Interviewer: The target is Major surface protein 3, or possibly one domain of it. Its sequence: MREESSPGGQSSSPGARGERPDVDHLDAALNHVDTQLSSGHIAAGAAKGILYSLIETLGALVGDPDLPDHARSGYEGLLETARALRARLGK

The starting binder is a nanobody, numbered sequentially rather than by an antibody scheme: QVQLQESGGGLVQAGGSLRLSCAGSGRLSDYKAVAWFRQAPGKEREFVSSIRLRSTLEVYRDSVKGRFTIARDNAANAVYLQMNSLKPEDTAVYYCAASKFAFIEYYWGQGTQVTVSS

Predicted structure:
């Protein structure tokens, strides 16, 4: 339970709002990747790593049955955007 | 503040095509993305497609990929959704929306009805 509790046990506990990832943070990360790729300021490998992490997180959110109905379509859009950016980068 | 107007909806037989238009009263180029969403009666609203206006990245939900195409026309200050090979499950009110940041902070249109009969 020591340091292995860090990802899920500590920073996500204090508030009811913390039960789902901050949408503004996910959106900002995706916009950052899109902007840096368009300007050529990020290496494709680094972008792929960020996108894989975003896709995993967004996929879990879209599949969460407890997510409010009105929010799901927005996360769906972000997920498909992350997938499209990854596809543009190729394998 | 932009006002959006959808048009092009209607009744069509399965296998048919429709072209939806999203026209803005303000410049769409001031926004990051234009997206289409749809909602059938009694169902959740769902994402359909988007285009990011600067990078021109086109995004589609899996169930419409290969059948729907989103495109921008700068001269007309509009975004289009070409819908081909329509199916009864595509029946819904279609909404266009414009966002300065992401899909969550949208300015929404009024919606246009699409009905696909079998």
């Amino acid at each position: 339970m020591r340091e292995e509790s860090s990802p899920g046990g500590q920073s996500s506990s204090p508030g009811a709002r913390g039960e789902r990832p901050d949408v503004d943070h996910l959106d900002a990360a995706l916009n950052h990747v899109d902007t840096q790729l368009s300007s050529g300021h990020i290496a494709a490998g680094a972008a792929k790593g960020i996108l894989y992490s975003l896709i995993e997180t967004l996929g879990a959110l879209v599949g969460d049955p407890d997510l409010p109905d009105h929010a799901r379509s927005g996360y769906e859009g972000l997920l498909e955007t992350a997938r499209a950016l990854r596809a543009r980068l190729g394998k | 503040q932009v006002q959006l107007q959808e048009s092009g909806g209607g009744l069509v037989q399965a296998g048919g095509s429709l072209r939806l238009s999203c026209a803005g009263s303000g410049r769409l180029s001031d926004y990051k993305a234009v997206a289409w969403f749809r909602q059938a009666p009694g169902k959740e609203r769902e994402f359909v497609s988007s285009i990011r206006l600067r990078s021109t990245l086109e995004v589609y939900r899996d169930s419409v990929k290969g059948r729907f195409t989103i495109a921008r026309d700068n001269a007309a200050n509009a975004v289009y959704l070409q819908m081909n090979s329509l199916k009864p499950e595509d029946t819904a009110v279609y909404y266009c929306a414009a966002s300065k940041f992401a899909f969550i902070e949208y300015y929404w249109g009024q919606g246009t009805q699409v009905t696909v009969s079998s």

What is the site like?

Designer: Every structure and change in binding here is computed, not measured. The site is mostly helical, with acidic D24, D27, D34, E76 and E80 around hydrophobic L30, L78 and L85. The binder's CDR3 lies by target V23, D27 and L78, its CDR2 reaches from D34 to R88, and its framework covers S73 to E80.

Interviewer: I'll name binder residues for each swap. The first trial is K100->G, in CDR3, where the lysine has no lasting target contact. What happens to engagement?

Designer: It is predicted to strengthen, making this the running best. Glycine makes no contact either, but the binder shifts, and its R52 trades target N31 and D34 for a salt bridge with D27. Added flexibility may let the loop settle differently.

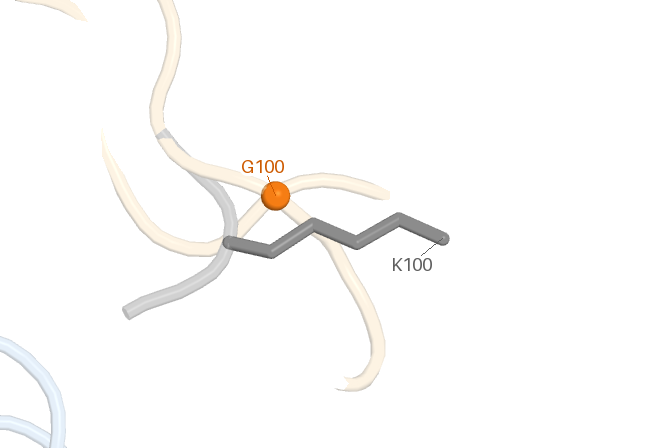
K100->G, with no target residue near enough to draw; close-ups show old side chains gray, new ones orange and target residues blue. Here and below, any dashes link polar atoms that lie close in one sampled model; the text follows the consensus of the predictions, so the two can differ.

Interviewer: What would R52->Y do to binding strength, replacing that CDR2 bridge to D27?

Designer: Probably weaken it greatly. No reliable pose emerges. Tyrosine lacks the positive charge that seems to suit this acidic patch.

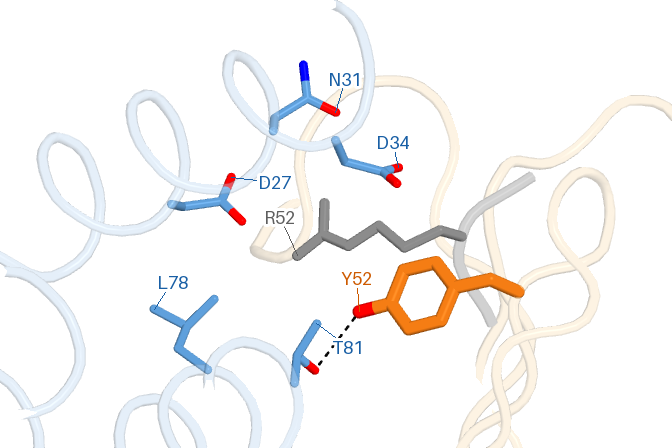
R52->Y with target D27, N31 and D34.

Interviewer: In CDR3, I104 rests against target D24. Does I104->L improve on the running best?

Designer: No, predicted binding is on a par, so isoleucine stays. Leucine only grazes target A71 and G74, while the pose moves and binder R52 returns to N31 and D34. The changes may cancel out.

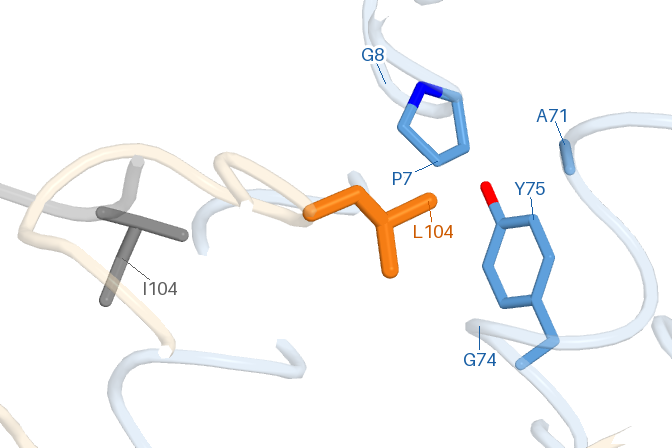
I104->L with target A71, G74 and Y75.

Interviewer: V59, in CDR2, sits against target E80 and T81. Does V59->F help or hurt?

Designer: It hurts predicted binding badly, leaving no trustworthy pose. The ring is probably too bulky for a spot so close to the helix.

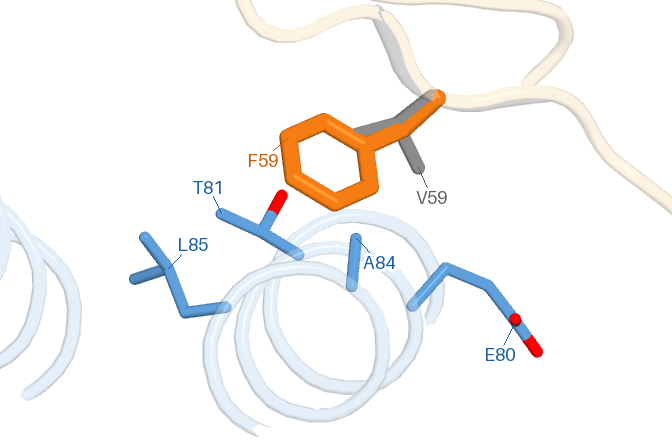
V59->F with target E80, T81, A84 and L85.

Interviewer: Now A102->G together with I104->L. A102 has no persistent contact, and I104 still meets target D24. How do they rate for affinity?

Designer: Positive, most likely, and both are kept. In a shifted pose, G102 brushes target D27, L104 nestles against G74, Y75 and L78, and binder R52 regains N31 and D34. Leucine alone is neutral, so glycine may help it fit, though glycine is untested alone.

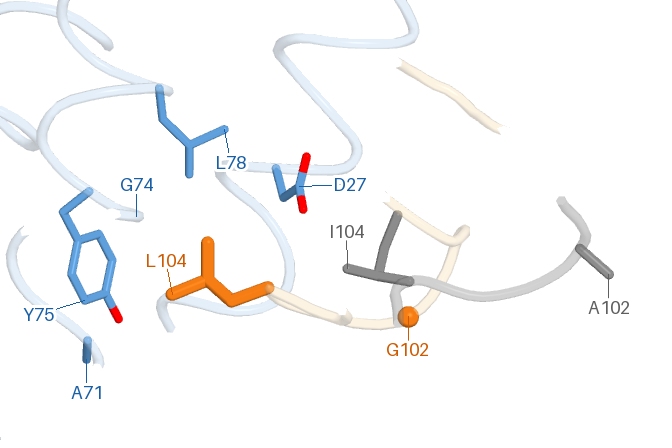
A102->G and I104->L with target D27, G74, Y75 and L78.

Interviewer: T56, in CDR2, lightly touches target R88. How does T56->G affect engagement?

Designer: Engagement is probably weaker, so threonine stays. Glycine loses that touch, but so small a contact hardly explains the decline.

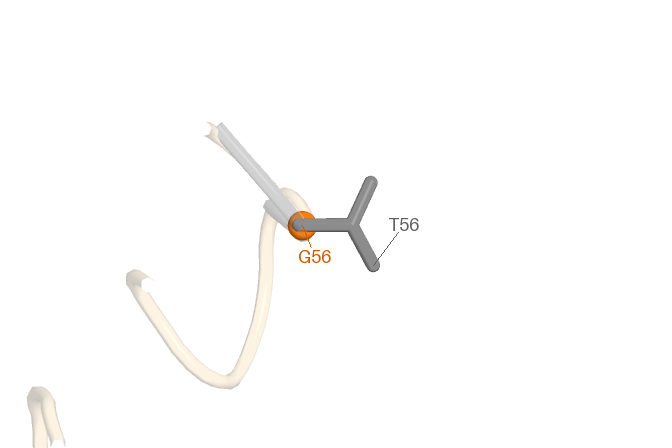
Close-up of T56->G.

Interviewer: E105, in CDR3, holds no regular contact. What do you expect E105->P to do to binding?

Designer: Probably strengthen it, and this becomes the running best. Proline makes no contact either, but the pose adjusts, and K32, in the binder's CDR1, swaps its bridge with target D27 for bonds to N31 and D34. Stiffening the loop or removing a negative charge near an acidic surface could be responsible.

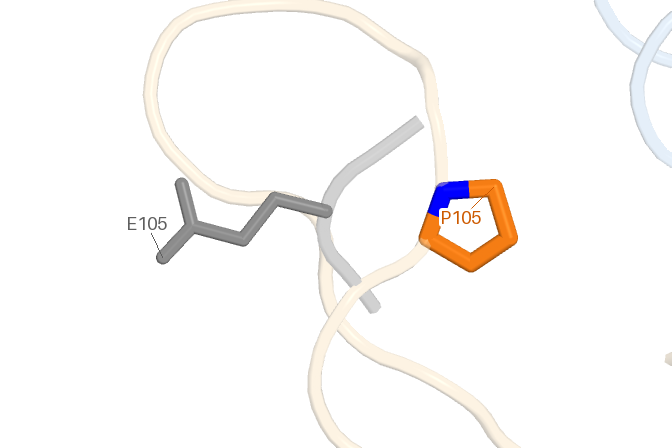
Close-up of E105->P.

Interviewer: G102 skims target D27 and N31. Does G102->L bind better than the running best?

Designer: No, predicted binding declines sharply. Leucine presses against D27, A28 and N31, but binder K32 loses its bridge to D34 and binder F101 its backbone bond to N31. The extra bulk seems to displace useful polar contacts.

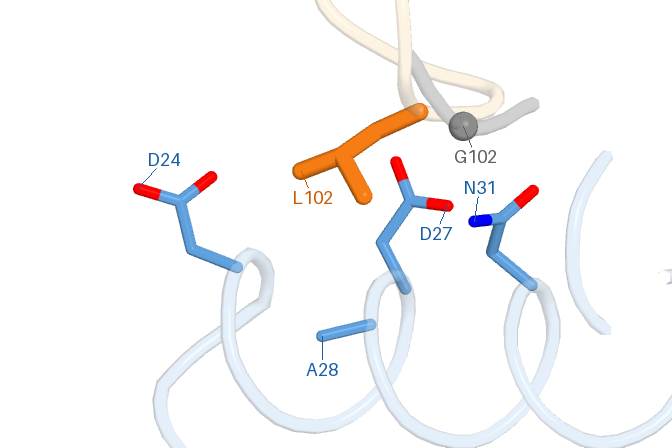
G102->L with target D27, A28 and N31.

Interviewer: F101, in CDR3, makes that backbone hydrogen bond to N31. Does F101->G help or hurt?

Designer: Neither, in the prediction, and it isn't kept. Glycine makes the same bond, suggesting that the backbone matters here more than the ring.

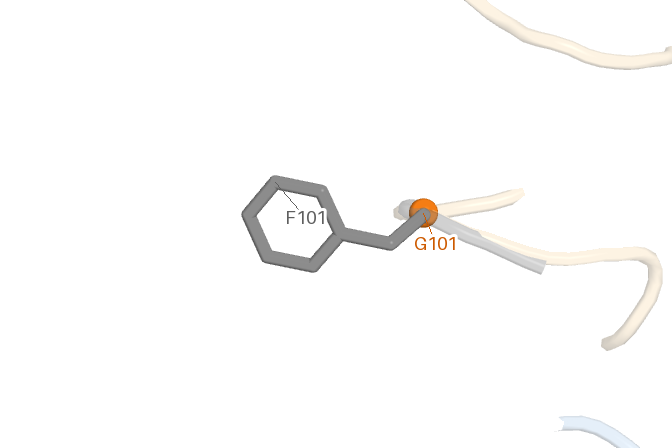
Close-up of F101->G.

Interviewer: Rate R54->G for affinity. This CDR2 arginine has no stable hold on the target.

Designer: Null, most likely, so arginine stays. Glycine makes no contact either, and the position appears to lie outside the interface.

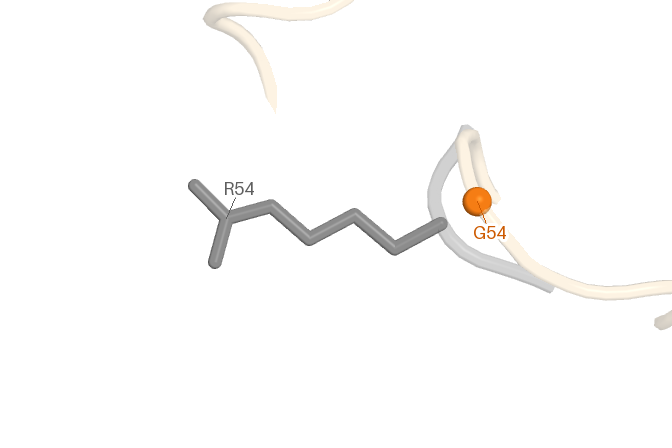
Close-up of R54->G.

Interviewer: In the present running best, T56 makes a backbone hydrogen bond to target R88. What does T56->G do to engagement now?

Designer: Probably little, and threonine remains. Glycine just grazes R88, and binder R52 loses a hydrogen bond to target S38. The contacts don't explain why this swap costs something earlier but not here.

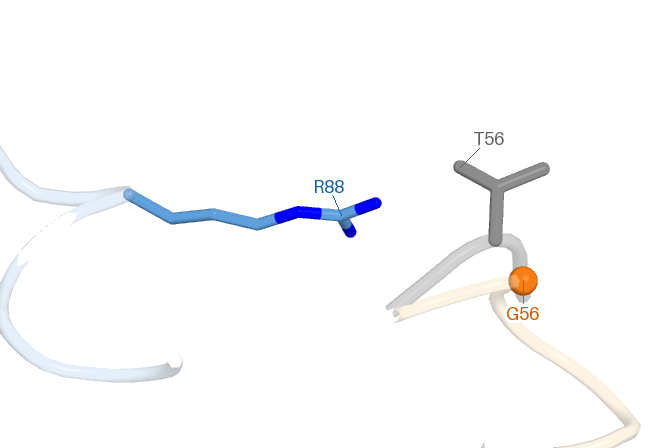
T56->G with target R88.

Interviewer: F103, in CDR3, lies against target L30, N31, D34 and T81, with its backbone bonded to D27. What would F103->N do to binding?

Designer: Probably weaken it. Asparagine only skims D24, H25 and A28, the binder shifts, and its K32 leaves D34 for D27. A small polar side chain presumably cannot fill the ring's place between the helices.

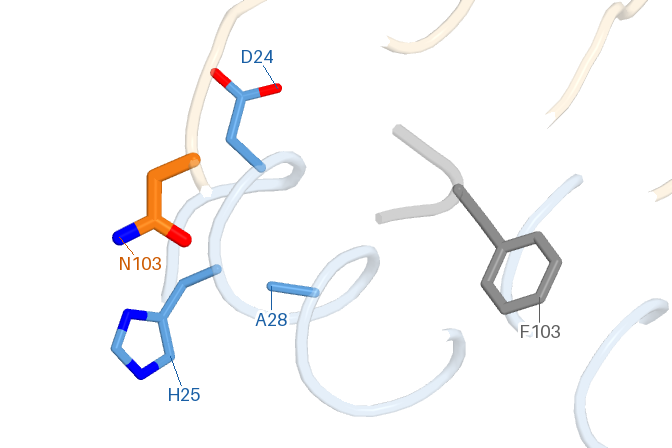
F103->N with target D24, H25 and A28.

Interviewer: Back to G102, lightly touching target D27 and N31. Does G102->E improve on the running best?

Designer: No, predicted binding falls steeply, with no dependable pose. Glutamate would put negative charge beside D27, but uncharged leucine also fares badly, so size is the likely common problem.

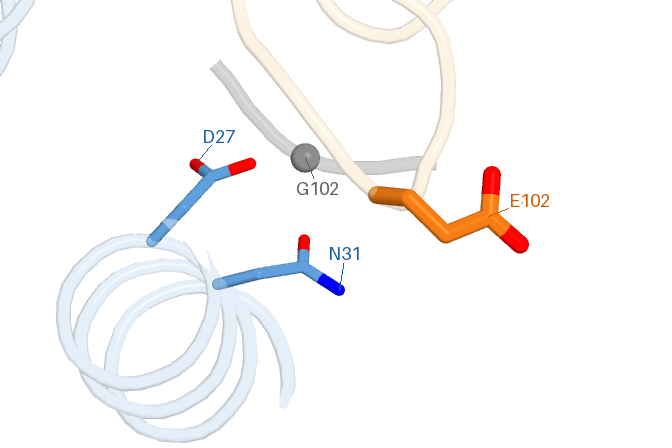
G102->E with target D27 and N31.

Interviewer: L104 now fits against target V23, D27 and G74, and its backbone bonds to D27. Does L104->M help or hurt?

Designer: It is predicted to hurt greatly. Methionine makes only glancing contact with D24, the pose moves, and binder K32 loses N31 and D34. Methionine is hydrophobic too, so leucine's branched shape may be what fits.

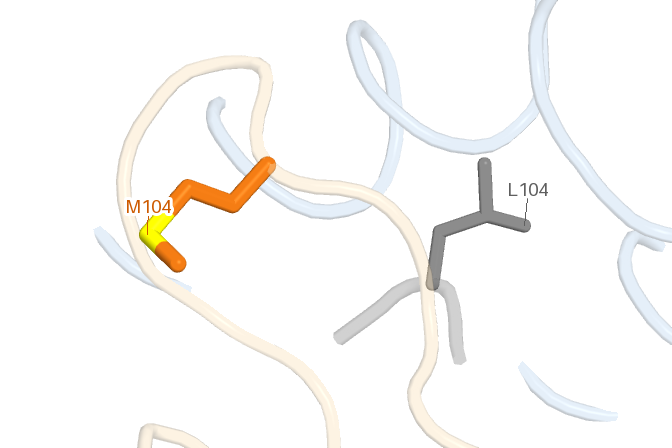
Close-up of L104->M.

Interviewer: Y106, in CDR3, hydrogen-bonds to target D24. How does Y106->K rate for affinity?

Designer: Positive, most likely, giving a new running best. Lysine gives up that bond and merely brushes target E3. The contacts don't account for the gain, though general attraction to the acidic surface might.

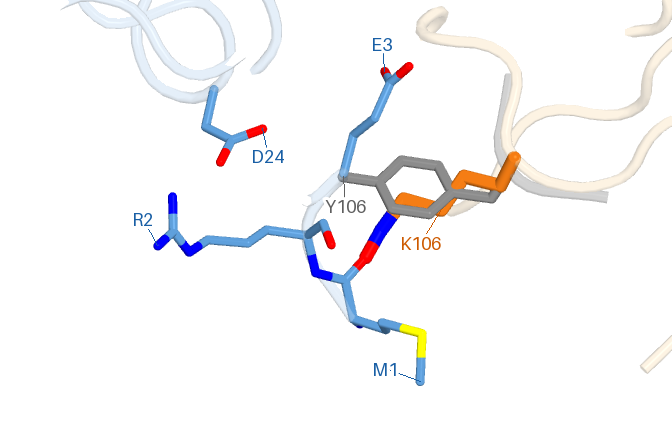
Y106->K with target E3 and D24.

Interviewer: L104 keeps its backbone bond to target D27 and contacts V23, D27, G74 and L78. What does L104->P do to engagement?

Designer: Probably weakens it, so leucine stays. Proline just reaches H70 and G74, and the shifted binder again loses K32's bonds to N31 and D34. Proline has no backbone NH to donate and likely fills the space poorly.

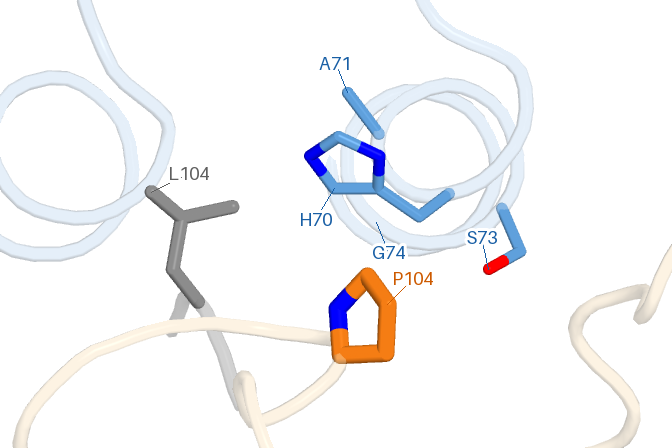
L104->P with target H70, S73 and G74.

Interviewer: Which design is best overall?

Designer: The one carrying K100->G, A102->G, I104->L, E105->P and Y106->K, all in CDR3. It has a confidently modelled interface and is predicted to bind far better than the start. Its sequence: QVQLQESGGGLVQAGGSLRLSCAGSGRLSDYKAVAWFRQAPGKEREFVSSIRLRSTLEVYRDSVKGRFTIARDNAANAVYLQMNSLKPEDTAVYYCAASGFGFLPKYWGQGTQVTVSS

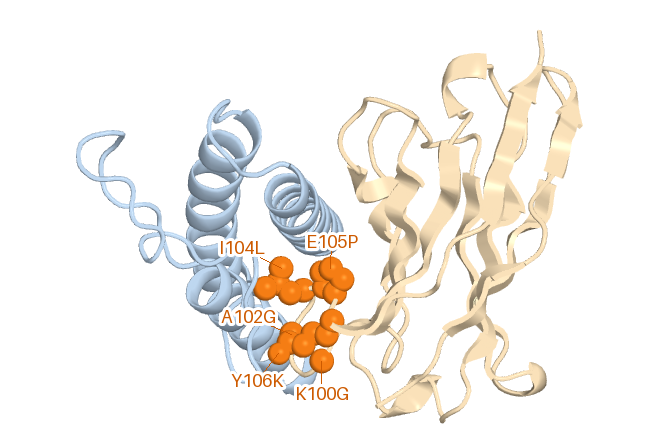
The final complex, with the target pale blue, the binder pale orange and side chains that differ from the start as orange spheres.

Interviewer: What does this target want from a binder?

Designer: The predictions favor a hydrophobic core: binder F103 against target L30 and T81, and L104 against V23, G74 and L78, both with backbone bonds to D27. Beside it they favor positive charge, with binder R52 and K32 pairing with D34, although K32 is never swapped. Binder V59 seems to need a compact side chain. Binder F37, F47 and L57 also line the interface, but are untested.

Around the core, they favor glycine at binder positions 100 and 102, proline at 105 and lysine at 106, apparently more for loop shape and charge than for direct contact. They argue against bulk at 59 or 102, tyrosine at 52, a small polar residue at 103, and methionine or proline at 104.